The target was a DUF4304 domain-containing protein from Alphaproteobacteria, possibly a single domain of it. Its binding site spanned helices, strands and loops, mixing charged side chains with nonpolar ones and exposed backbone.

Target sequence: MFDAQAIDETALRRGFQRKGKTYWMRRTDDFVQLVNLQGSAWSSSQTYLNFGMWPLALGEPKSLAESKMMFRTRAEDLGAADPDALFDAADRLQSLRDLRAALAARSVSGLVSVELRRLLDG

The starting binder was a nanobody: QVQLVETGGGLVQAGGSLRLSCAASGNIDSIAQEGWYRQAPGKQRELVAAIRPGDRTEYADSVQGRFTISRDNAKNAVYLQMNSLTPEDTAVYFCNAVAWSFGDDDDRVHYWGQGTQVTVSS

Backbone model:
Amino acid sequence: MFDAQAIDETALRRGFQRKGKTYWMRRTDDFVQLVNLQGSAWSSSQTYLNFGMWPLALGEPKSLAESKMMFRTRAEDLGAADPDALFDAADRLQSLRDLRAALAARSVSGLVSVELRRLLDG
Amino acid sequence: QVQLVETGGGLVQAGGSLRLSCAASGNIDSIAQEGWYRQAPGKQRELVAAIRPGDRTEYADSVQGRFTISRDNAKNAVYLQMNSLTPEDTAVYFCNAVAWSFGDDDDRVHYWGQGTQVTVSS
């Protein structure tokens, strides 16, 4: 189970801004990065820590909802067992070059939109 | 939208070795886990080995130390090196990939190869 307080402390140190109870956002030169704690406080075994990115080369995002990000993944698909490891992974994915390299090396996996793939390939 | 093609099964004497190969094609970036399962006659299909992003591996207790899973990212291939084989390793071996389903927020899709027979004679 992920702890929202521990996430918040780590996120703030890394320059993320909290958005409500379960969202944290950071802008890098290439991306808006989103972290979202999904699940229920009433079910301690059923939480997910989501990570998403919107490439600023395609303009400003119209929605910052996790489901609208152009790269979407989870902590386990980044190899992150705890919040510090997730934010370490986010720090390593701050540019289009970073994401291209990580996907090619198979060090991360996730959903990549058609538009983002064109940026990564081009 | 992932296709898996297995090779490398066959007949081998106890104490011998085999290497299984599984080539993946399609939406490779969506693959969150690759692995091998096996099913002996009259038994349930069981996990043998899995590999996740960042080369994180997991093995069934019965094969730990004898089997090695690895990945060649240039060929999009996953291998299972099976050493010190015993008749109890006789089974149909299946390549498996677990992938994100585009447009589906929380579901994963399993893809399976057709299976390859491994027979270990005494």

Residues are numbered sequentially along each chain, not by an antibody scheme. Nothing was tested at the bench, and all structures and effects on binding were computed.

At the start, target R106 formed a salt bridge with binder E34, lay against binder I28, R71 and N73, and shared a backbone hydrogen bond with binder G54. Binder D29 paired with target R117. In CDR3, W100 and F102 covered target L111, while charged residues met the target's R72, R74, E76 and D77.

The first step was R108Y, in the binder's CDR3, and the change was predicted to hurt binding. The arginine had formed salt bridges with target E76 and D77, despite lying near the positive R74. With tyrosine, the binder could not be placed reliably. Attraction to the acidic pair probably outweighed any repulsion, and the starting design remained the current lead.

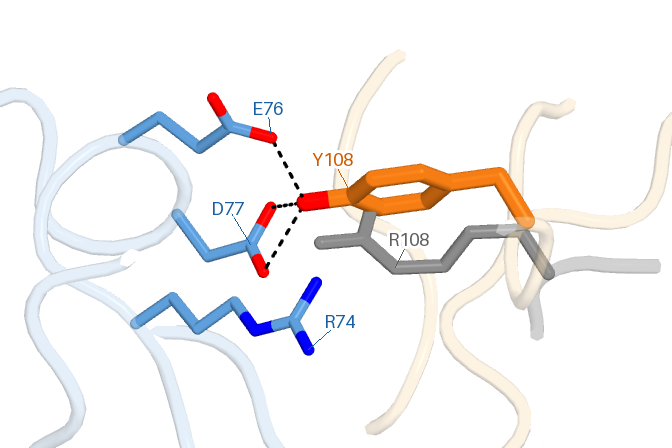
R108Y is shown with the old side chain in gray, the new one in orange, and target R74, E76 and D77 in blue. Dashes in these pictures mark polar contacts in a single prediction; the text goes by what most predictions agree on, which may be fewer bonds.

Incorporating E34P, in CDR1, was expected to reduce affinity sharply. The glutamate's salt bridge to target R106 was gone, and no dependable binding geometry emerged. Proline both removes the charge and constrains the backbone, so either could have contributed. E34 was retained.

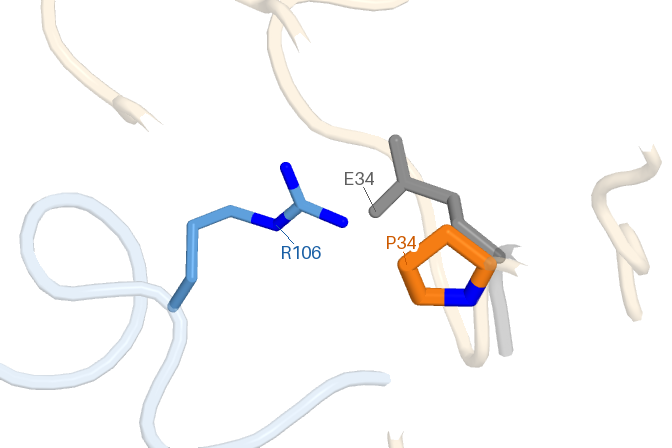
E34P is shown beside target R106, with the variant laid onto the earlier design's pose.

The modelled effect of A32S, also in CDR1, was positive. Alanine had only grazed target D77 and S109, and serine did the same, so the contacts did not explain the gain. A small hydroxyl group may simply have suited these polar surroundings. The A32S design became the current lead.

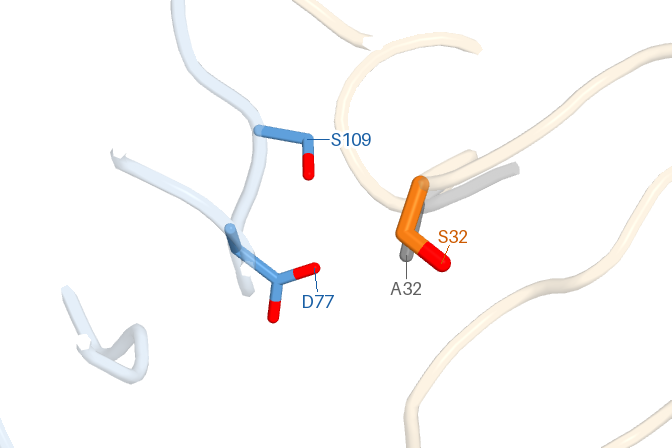
A32S is shown with target D77 and S109.

The next step combined S32A with F102L in CDR3, and the pair was predicted to hurt binding badly. Binder position 32 stayed at the margin of target D77 and S109, and leucine rested on target L111 as phenylalanine had. Undoing the serine presumably cost something, but the contacts did not account for so large a drop, and F102L was not tried alone on the current lead. Neither replacement was kept.

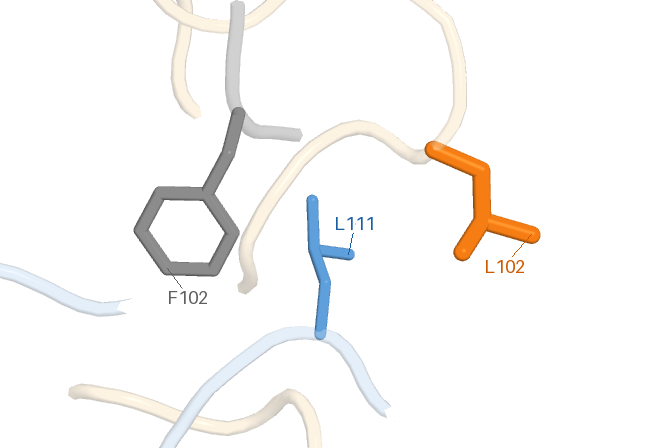
F102L is shown against target L111, with the old binder laid onto the new pose.

Incorporating S30E in CDR1 together with G54E in CDR2 was expected to lower affinity greatly. S30 had only brushed target S109, G110 and L111, whereas G54 had bonded to the backbone of target R106. The variant's placement was uncertain. A glutamate might have crowded that close backbone approach, although the two effects could not be separated. Both replacements were dropped.

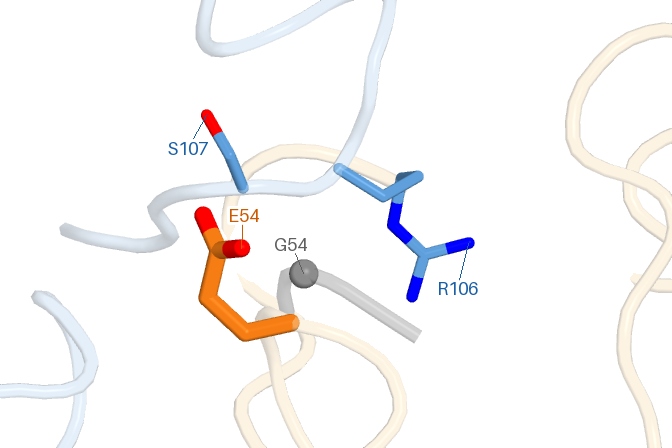
G54E is shown with target R106 and S107.

The computed effect of F102M on binding was neutral. Phenylalanine had lain against target L111, while the more flexible methionine hardly reached it. This suggested that close aromatic packing contributed little here. The current lead kept F102.

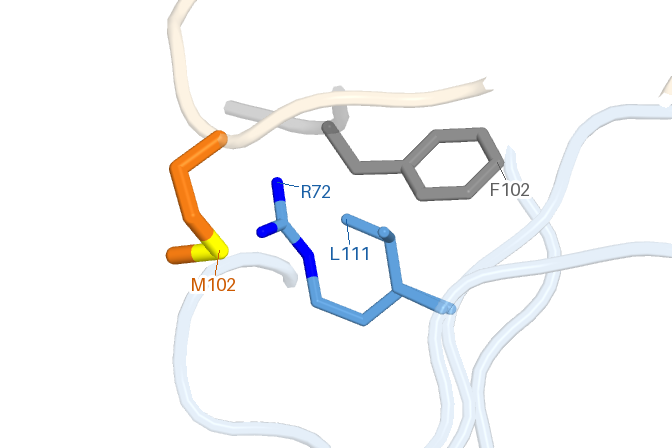
F102M is shown near target R72 and L111, with the old binder superimposed on the new pose.

The P53S change, in CDR2, was predicted to weaken binding. Proline had rested on target V108, and serine kept that contact while adding a hydrogen bond to target S109. A polar group gives up water to make such a bond, and the return may have been too small to offset losing proline's nonpolar surface. The replacement was set aside.

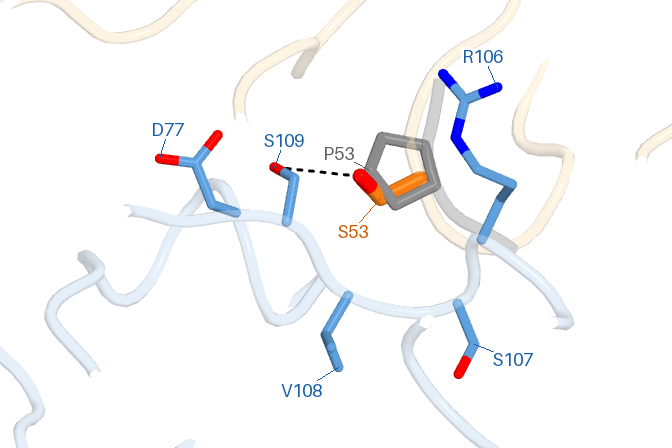
P53S is shown with target D77 and the stretch from R106 to S109.

Introducing G54P was expected to reduce affinity severely. Glycine had made the backbone hydrogen bond with target R106, and the proline variant found no well-defined position on the target. Proline lacks an amide hydrogen and cannot adopt many of glycine's conformations. Along with the earlier pair containing G54E, this suggested a need for glycine's small size or flexibility, and G54 stayed.

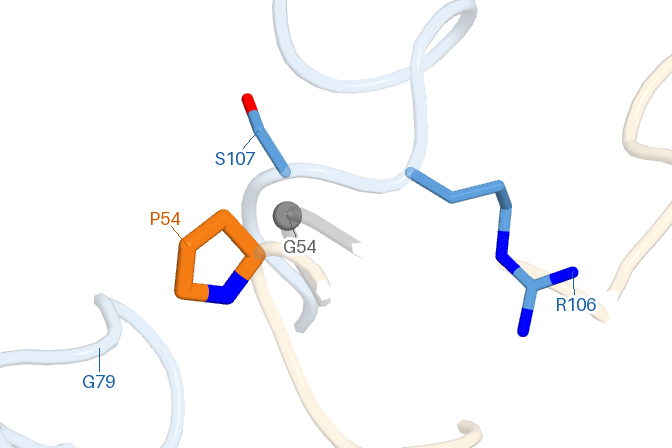
G54P is shown with target G79, R106 and S107.

The predicted effect of P53Y with R56Y, both in CDR2, was strongly negative. P53 had contacted target V108, while R56 in the current lead only skirted target E76 and G79. With both tyrosines, the arrangement of the complex was unresolved. Excess bulk beside binder G54 was a plausible cause, but neither replacement could be blamed individually, and neither was carried forward.

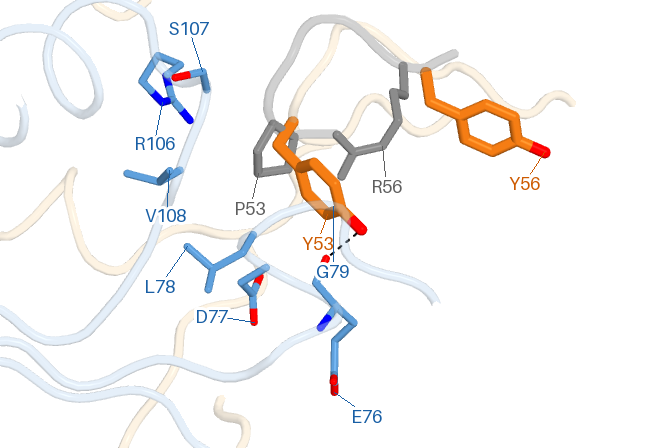
P53Y and R56Y are shown with target E76 to G79 and R106 to V108.

The F102Y change was computed to be neutral for binding. Tyrosine lay on target L111 much as phenylalanine had, and its hydroxyl gained no evident partner. As with methionine, the position appeared to accept some variation without benefit. The current lead was unchanged.

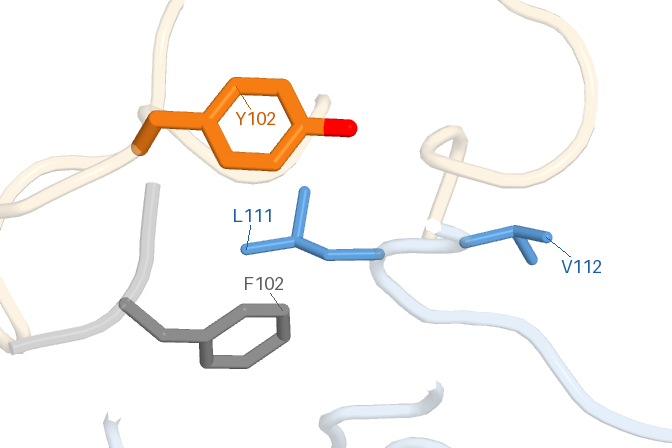
F102Y is shown beside target L111 and V112, with the old binder laid onto the new pose.

Incorporating P53Q was expected to cut affinity substantially. Glutamine preserved proline's contact with target V108, extended to S107 and hydrogen-bonded to S109. As with serine, added contacts came with a poorer prediction, suggesting that a polar side chain was a poor trade for proline here. The replacement was not kept.

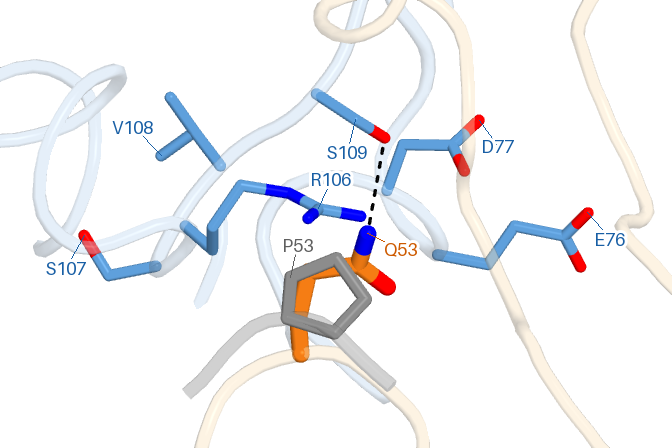
P53Q is shown with target E76, D77 and R106 to S109.

The modelled effect of E34K on binding was strongly negative. Lysine put a positive charge where glutamate had paired with target R106, and the binder's position became uncertain. Since proline had also fared badly here, the lost salt bridge was the likeliest shared cause, with lysine perhaps adding repulsion. The current lead kept E34.

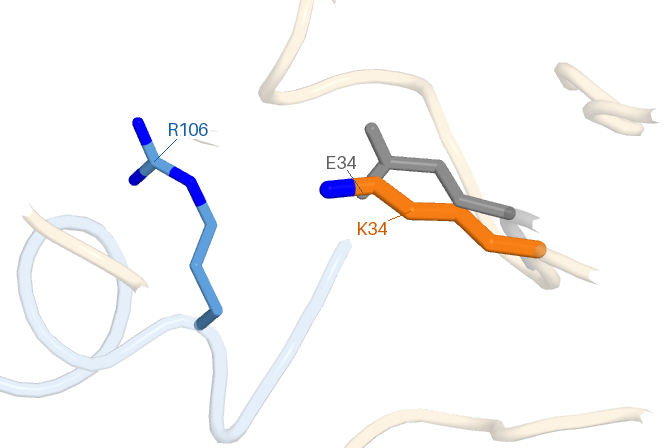
E34K is shown with target R106.

The combination of P53V and F102P was predicted to help binding. Valine kept the contact with target V108 and also nestled against target D77, R106 and S107, while proline took over phenylalanine's contact with target L111. Elsewhere, binder D106 gained a hydrogen bond to target Y48, and binder D107 a salt bridge with target R74. Valine may have filled its space without burying a polar group, and proline may have reshaped CDR3, but neither was tried alone. Both joined S32 in the current lead.

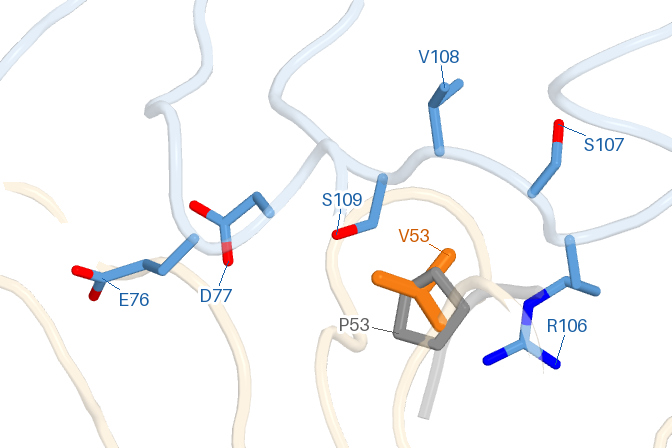
P53V is shown with target E76, D77 and R106 to S109.

Incorporating D106G, in CDR3, was expected to leave affinity about the same. The aspartate's hydrogen bond to target Y48 gave way to one from glycine's backbone to target R74, and binder D107 lost its salt bridge with that arginine. Either the new bond compensated, or the two recently gained contacts had been worth little. The current lead retained D106.

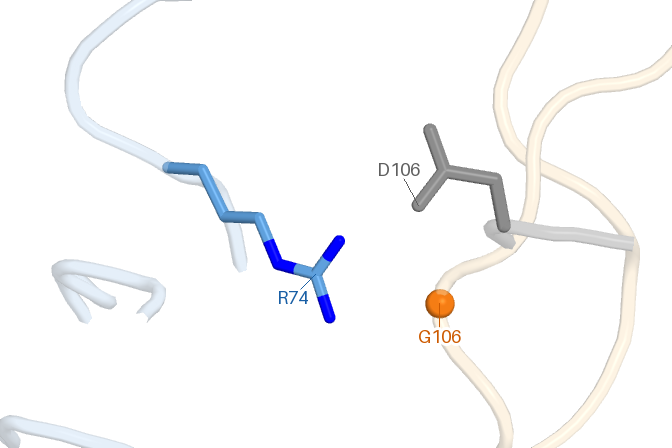
D106G is shown with target R74, with the old binder laid onto the new pose.

The computed effect of W100R, in CDR3, was positive. Tryptophan had lain across target T73, R74 and L111. Arginine stayed against R74 and L111 and formed a salt bridge with target E66, which may have outweighed its closeness to the like charges of target R72 and R74. Binder S32 also settled against target D77, and binder R52 hydrogen-bonded to the backbone of target E76. Meanwhile, binder I31 lost its backbone bond to target S109, and binder V53 its contact with D77. The replacement was carried forward.

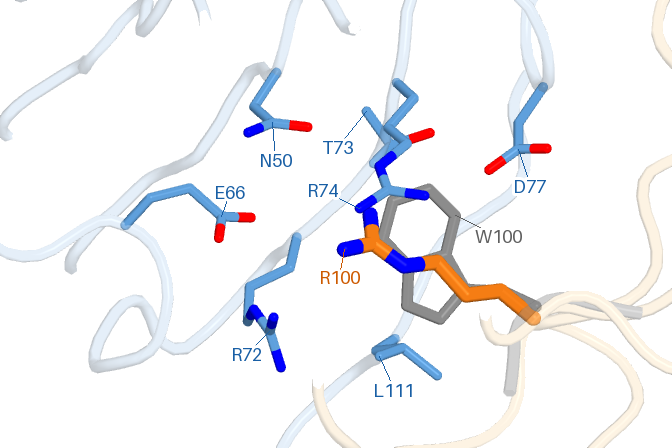
W100R is shown with target N50, E66, R72, T73, R74, D77 and L111.

The best design overall carried A32S, P53V, W100R and F102P. It was predicted to bind far better than the starting nanobody, and its interface was modelled with confidence.

Final sequence: QVQLVETGGGLVQAGGSLRLSCAASGNIDSISQEGWYRQAPGKQRELVAAIRVGDRTEYADSVQGRFTISRDNAKNAVYLQMNSLTPEDTAVYFCNAVARSPGDDDDRVHYWGQGTQVTVSS

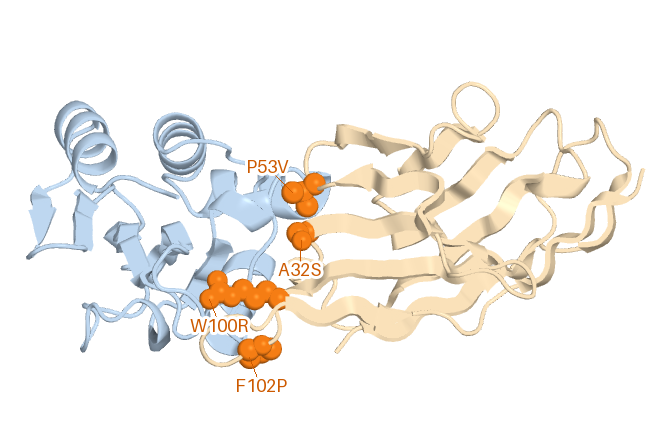
The whole final complex is shown with the target in pale blue, the binder in pale orange, and the side chains that differ from the start as orange spheres.

The predictions favored a binder that surrounded target R106, with an acidic side chain at binder position 34 and glycine at 54 for the backbone hydrogen bond. Binder I28, R71 and N73 also lay against that arginine, and binder D29 paired with target R117, but these four were never varied. In CDR3, the predictions favored arginine at 108, facing target E76 and D77, and at 100, reaching target E66. They preferred serine to alanine at binder position 32 and appeared to favor a compact nonpolar side chain at 53, against target V108. Binder position 102, by target L111, was more permissive, accepting methionine or tyrosine, while proline was part of a favorable pair and leucine of an unfavorable one.

The changes to avoid, by the same predictions, were removing the charge of binder E34 or R108, replacing G54, and putting a polar side chain at 53, even one that added a hydrogen bond.